How does a binder grip a helical surface where exposed hydrophobic side chains lie among charged ones? Greasy groups favour burial, while charges resist leaving water without a partner. This site on the TnpV protein from Eubacteriales poses that problem for a nanobody. Every structure and outcome here is a computed prediction, not a measurement.

The target sequence: MAKLPKKVYYHEGPDGKMHPDLVKPEYGEWGAARLRYMKQYLPEELMELLRNCELNHYLNKLDRRAMDKFESLVAQKAKHHGVTEELKERDPMQWIGLMGNIQHEVTQIIEETFIY

The starting nanobody: QVQLQESGGGLVQAGGSLRLSCAASGYTSSIDVTAWYRQAPGKEREFVAAITRSGKTSYADSVKGRFTISRDNAKNTVYLQMNSLKPEDTAVYYCAAADLKRYRLRMYWGQGTQVTVSS

Co-folded model of the target and the binder:
Amino acid sequence: MAKLPKKVYYHEGPDGKMHPDLVKPEYGEWGAARLRYMKQYLPEELMELLRNCELNHYLNKLDRRAMDKFESLVAQKAKHHGVTEELKERDPMQWIGLMGNIQHEVTQIIEETFIY
Amino acid sequence: QVQLQESGGGLVQAGGSLRLSCAASGYTSSIDVTAWYRQAPGKEREFVAAITRSGKTSYADSVKGRFTISRDNAKNTVYLQMNSLKPEDTAVYYCAAADLKRYRLRMYWGQGTQVTVSS
């Protein structure tokens, strides 16, 4: 049986070396933010993930959880504050303002829960 | 993902008219609201007019009856027709667009176009 080619993904670690991973990096902004935070403040935890080839799996999972929580909290707060499609049509500037405030608040919650 | 370019500004005498254009490019099908704002020197940016995806329009009280916002979907362009212009309308006019995807609101801004109304 012919073997399929395997893609290898690399990260430069705090040790300056390239570390392999077989998991595709699929994370977005939340995972990227966690990685930046770990590089600056948690280099030992980052190195453990790199040595175990677990970094992309960890970041992909964290990103998915952060995005799901973000969407749930924004939806809940939007419903609570009456931020609806009807409001958008009646008063689009208030709709933008209220939604922007909700997103700011939720972003702080997600950062404290998943990033820091 | 969305770029906005304003045009049509210039110098006009009080009582005159101008038509501003805001051409959108990129991923424009997701835009929920397009709006015009303006900012006079030393003042905060203020709302002028908005048009929603469905075509519903709204206006600041100071421009009602004088300004008209409209959209040409084929050209991905929003217009602001400004009639009966006053010196108080002098400002940099900005086009803005908002979309909401997966509960994330994003705002896009143009670079602005100067409108000067002389007495």

Numbering is sequential along each chain and follows no antibody scheme. In the starting design, our first lead, binder V33 in CDR1 and L100 and L105 in CDR3 gather around target W95. CDR2 meets target E89, while binder R102 and R104 pair with target E71 and E29, respectively.

Tighter or looser binding after S58Y in CDR2 and R102N in CDR3? Neither, really, by prediction. The tyrosine rests against target P92 and M93, but the asparagine gives up the salt bridge to target E71. The nanobody also shifts, separating its D32 from target K88. New packing may offset lost charge pairing, and the starting design stays the current lead.

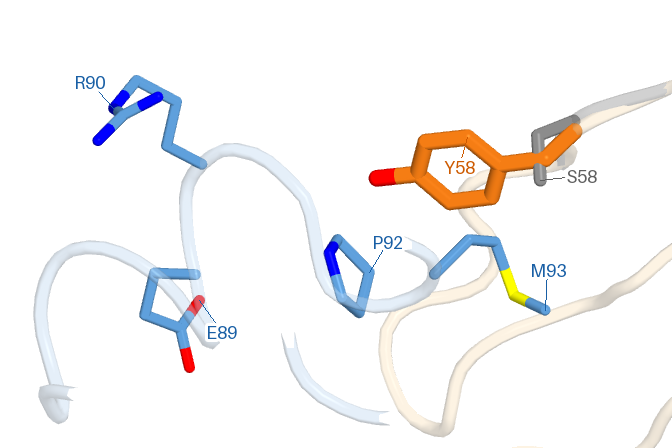
S58Y near target P92 and M93, with the old binder overlaid on the new pose, the old side chain gray, the new orange and target residues blue. Throughout, dashed lines are the polar contacts of just the one model drawn; only those that persist from model to model count as bonds in the text.

Is complex formation favoured or disfavoured by V33I in CDR1 and K56G in CDR2? Neither; predicted formation is about the same. Isoleucine keeps valine's contacts with target K88, P92, W95 and I96, while glycine only grazes target E89, where lysine had leaned. Packing is gained and lost elsewhere, and the mutant is set aside.

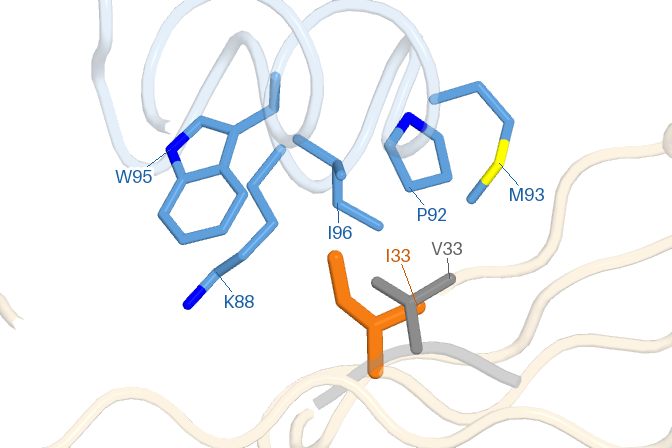
V33I among target K88, P92, W95 and I96.

What is the verdict on L100V, R102L and Y103H, all in CDR3? Strongly detrimental, as modelled. The original residues hold target W95 and M99, pair with target E71, and cover target V74 and A75, respectively. The mutant has no reliable placement, so its contacts cannot tell us which loss matters.

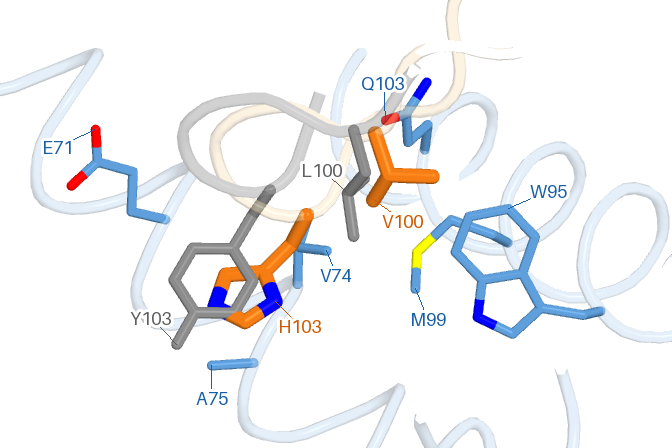
Y103H and L100V overlaid on the earlier pose, near target E71, V74, W95 and M99.

How would you rate S54D in CDR2 with R102G in CDR3? Very harmful to predicted binding. In the current lead, S54 hydrogen-bonds to target E89 and R102 pairs with target E71. Aspartate might repel that nearby glutamate, and glycine cannot form a salt bridge, but without a dependable model of the complex these remain inferences.

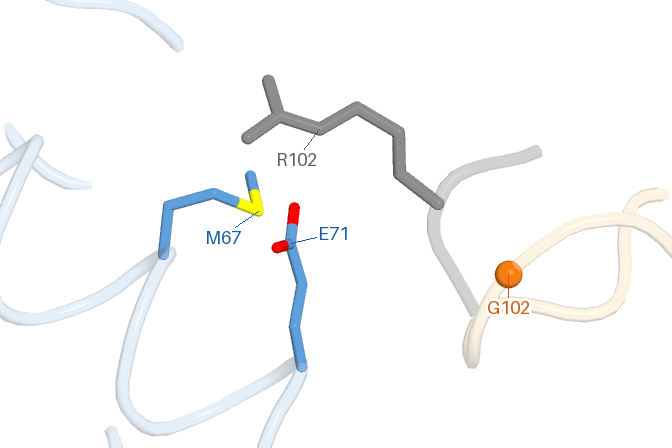
R102G overlaid on the earlier pose, near target M67 and E71.

Tighter or looser after T52K in CDR2 with Y103I and R104T in CDR3? Far looser, the prediction says. These replace a hydrogen-bond partner of target E89, a ring lying against target V74, and the charge paired with target E29. No convincing arrangement emerges, and blame cannot be divided.

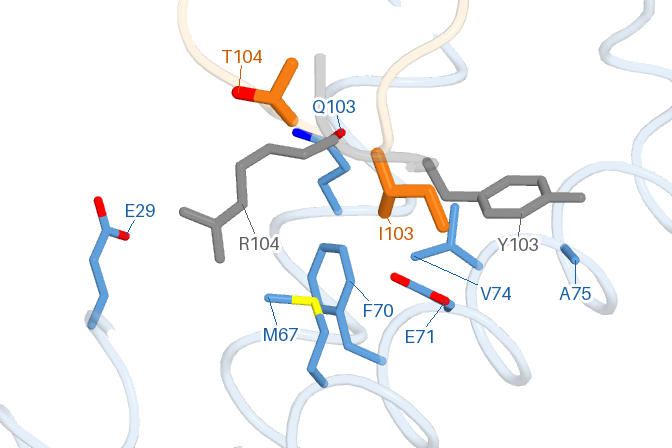
Y103I and R104T overlaid on the earlier pose, near target E29, F70, E71 and V74.

Do the CDR3 substitutions R102F, R104M and L105M favour or disfavour the complex? They strongly disfavour it in the model, leaving its geometry uncertain. The arginines facing target E71 and E29 become uncharged, and the leucine on target W95, I96 and M99 becomes a more flexible chain. Charge, shape or both could be responsible.

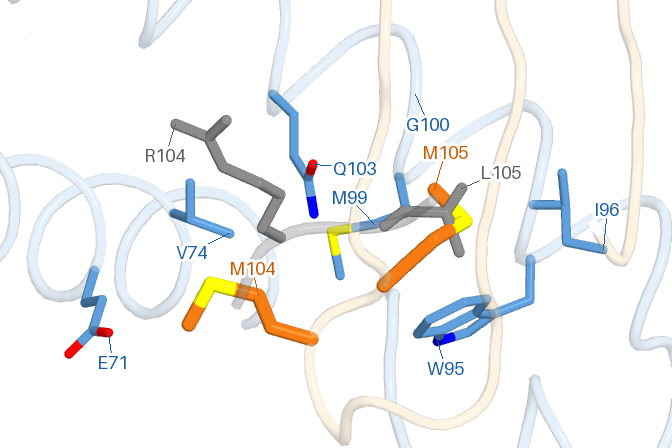
L105M and R104M with target E71, W95, I96 and M99.

Your verdict on K56G in CDR2 with Y103G in CDR3? Beneficial, by prediction, and this mutant becomes the current lead. Both glycines only brush the target, but binder R102 now also lies against target M67 and forms a salt bridge with target D68. Glycine permits unusual backbone angles, which may let the loop reposition that arginine, though neither substitution is tested alone.

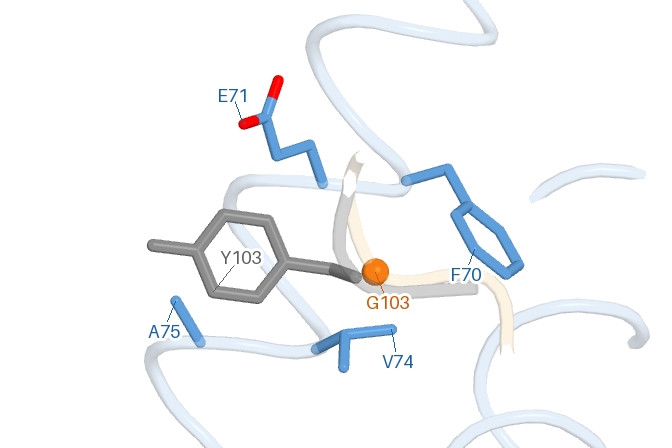
Y103G beside target F70, E71, V74 and A75.

How do L100Y, G103V and L105Y rate as changes to CDR3? Very harmful, most likely, with no trustworthy docking predicted. In the current lead, both leucines nestle against target W95 and M99. Tyrosines may be too bulky there, and valine may restrict the loop, but the effects cannot be separated.

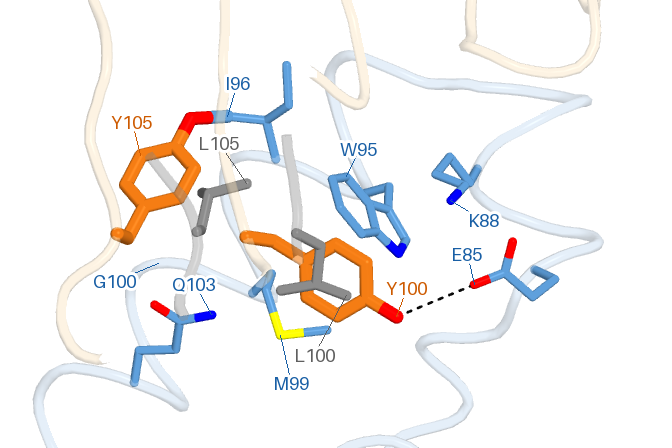
L105Y and L100Y with target K88, W95, I96 and M99.

Is binding tighter or looser with V33L and A35V in CDR1 and A50F in CDR2? Looser, as computed. Leucine loses valine's contact with target P92, which binder F50 now covers, while V35 only skims target M93 and I96. Each side chain grows, so this face may have little use for more bulk.

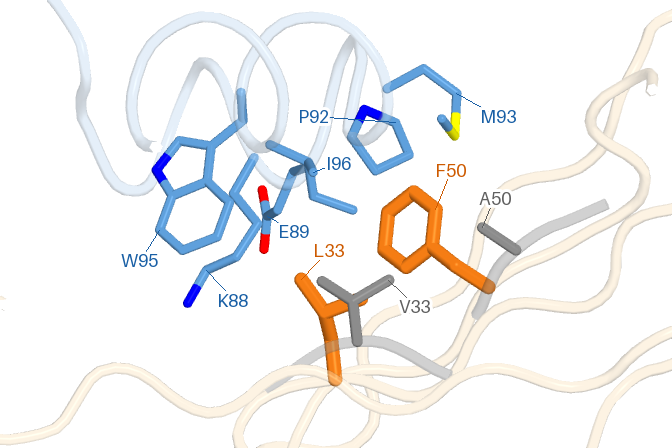
V33L and A50F near target K88, P92, W95 and I96.

Is association favoured or disfavoured by G56H in CDR2 and R102F in CDR3? Disfavoured, in the prediction. Histidine adds a hydrogen bond to the backbone of target E89. Phenylalanine still touches target E71 but loses target M67 and the salt bridges to D68 and E71. A neutral ring probably suits this acidic patch less well than arginine, although the histidine could also contribute.

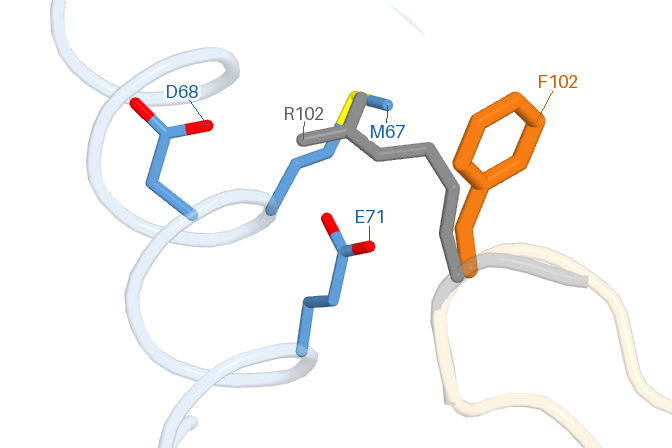
R102F beside target M67, D68 and E71.

And the verdict on S54K in CDR2 with G103F in CDR3? Neutral, as predicted, so the current lead stands. Lysine trades a hydrogen bond to target E89 for simple packing. Phenylalanine covers target E71, V74 and A75, while binder R102 loses target M67 and D68. A ring here again seems to limit that arginine's reach, though this mutant apparently compensates.

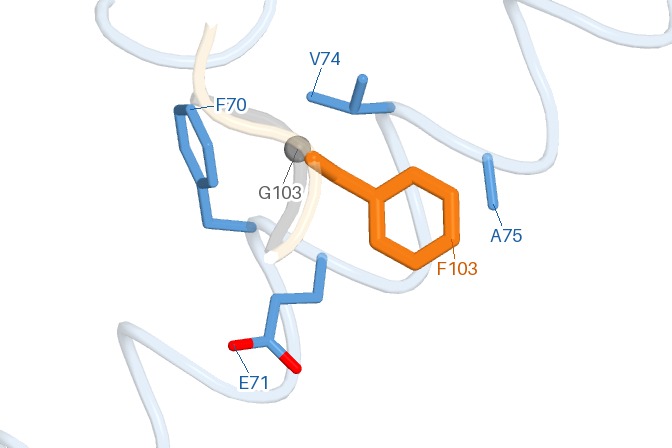
G103F beside target F70, E71, V74 and A75.

How would you rate S29Y in CDR1? Neutral for predicted binding, and it is not kept. Neither serine nor tyrosine makes lasting contact with the target, so the larger ring presumably has nothing to bury itself against.

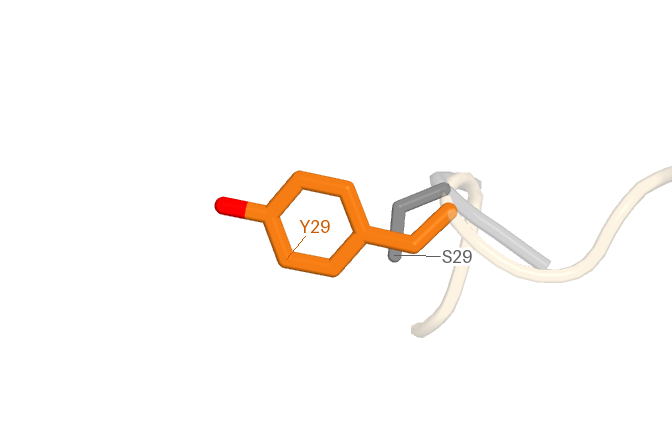
S29Y, with no target residue close enough to draw.

Tighter or looser after L100V, R102L and R104N in CDR3? Much looser, according to the model, which cannot place the mutant with confidence. The side chain on target W95 and M99 shortens, and the charges facing target D68, E71 and E29 disappear. Weakening packing and charge pairing together is a plausible cause.

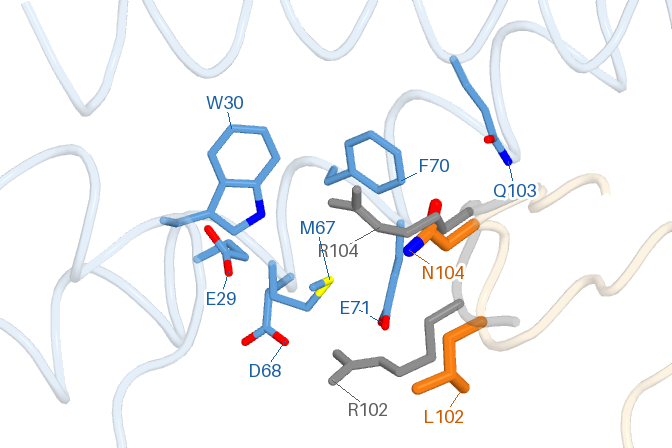
R102L and R104N with target E29, M67, D68 and E71.

Does L105Q in CDR3 favour or disfavour complex formation? It is predicted to disfavour it heavily. The nanobody sits differently, and glutamine retains target M99 and the backbone hydrogen bond to target Q103 but loses W95 and I96. This lone substitution isolates the position's importance, and suggests that a polar amide cannot stand in for leucine on this greasy surface.

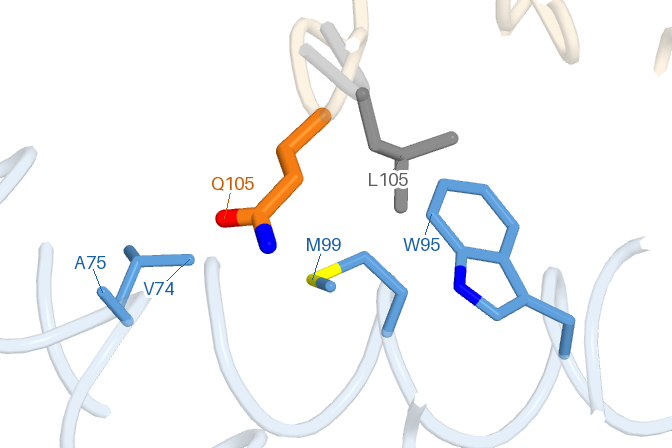
L105Q near target V74, A75, W95 and M99, with the old binder overlaid on the new pose.

What verdict does D99R in CDR3 receive? Beneficial, as modelled, and it joins the current lead. Neither residue steadily touches the target, and the only new interaction puts binder D32 near the like-charged target E85. The contacts therefore do not explain the gain, though longer-range attraction to an acidic site might.

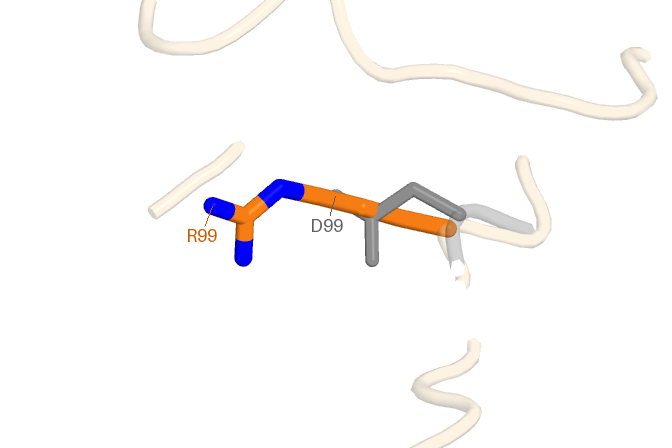
D99R, with no target residue near enough to show.

How do you rate R53S in CDR2 with A98W and R106Y in CDR3? Beneficial to predicted binding, and all three are carried forward. Tryptophan keeps alanine's contact with target I96 and extends to M93. Serine lightly touches target K88, while tyrosine gives up a salt bridge to target E29. Extra hydrophobic burial is an appealing explanation, but no mutant isolates it.

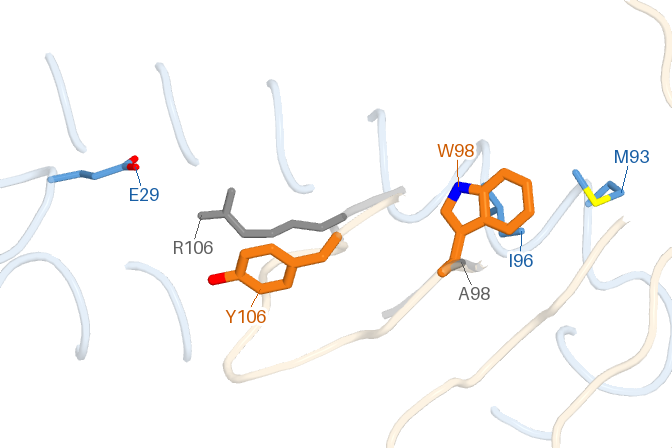
A98W and R106Y with target E29, M93 and I96.

That mutant is the best design overall, carrying R53S, K56G, A98W, D99R, Y103G and R106Y. It is predicted to bind far better than the start, with moderate confidence in the modelled interface.

The final sequence: QVQLQESGGGLVQAGGSLRLSCAASGYTSSIDVTAWYRQAPGKEREFVAAITSSGGTSYADSVKGRFTISRDNAKNTVYLQMNSLKPEDTAVYYCAAWRLKRGRLYMYWGQGTQVTVSS

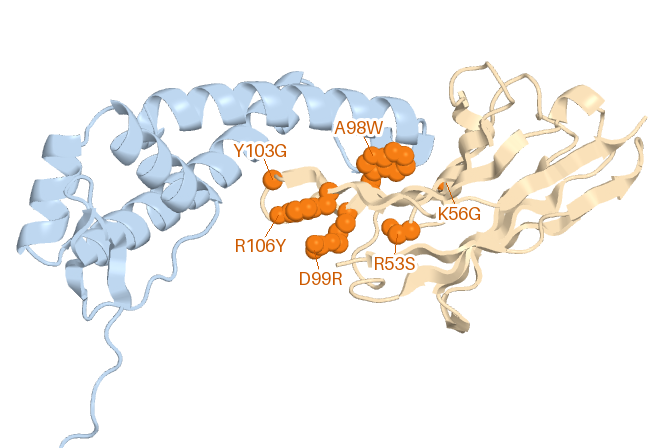
The whole final complex, with the target pale blue, the binder pale orange and side chains that differ from the start as orange spheres.

So what does this target want? The predictions favour hydrophobic cover over target P92, M93, W95, I96 and M99, supplied by binder V33, F47, W98, L100 and L105. The evidence is clearest for leucine at 105, while position 33 appears to accept isoleucine too.

Around that core, they favour complementary polar groups: binder D32 against target K88, T52 hydrogen-bonding to target E89, and R102 reaching target D68 and E71. Glycine at binder position 103 seems to allow that reach, although phenylalanine is tolerated alongside S54K. Arginine is preferred to aspartate at binder position 99, and R104, which ends up against target F70, is worth keeping.

The predictions discourage a polar side chain at binder position 105, enlarging positions 33, 35 and 50 together, and replacing several of CDR3's contact residues at once. Every mutant lacking R102 fares worse except the one that also carries S58Y, so they favour retaining that charge as well.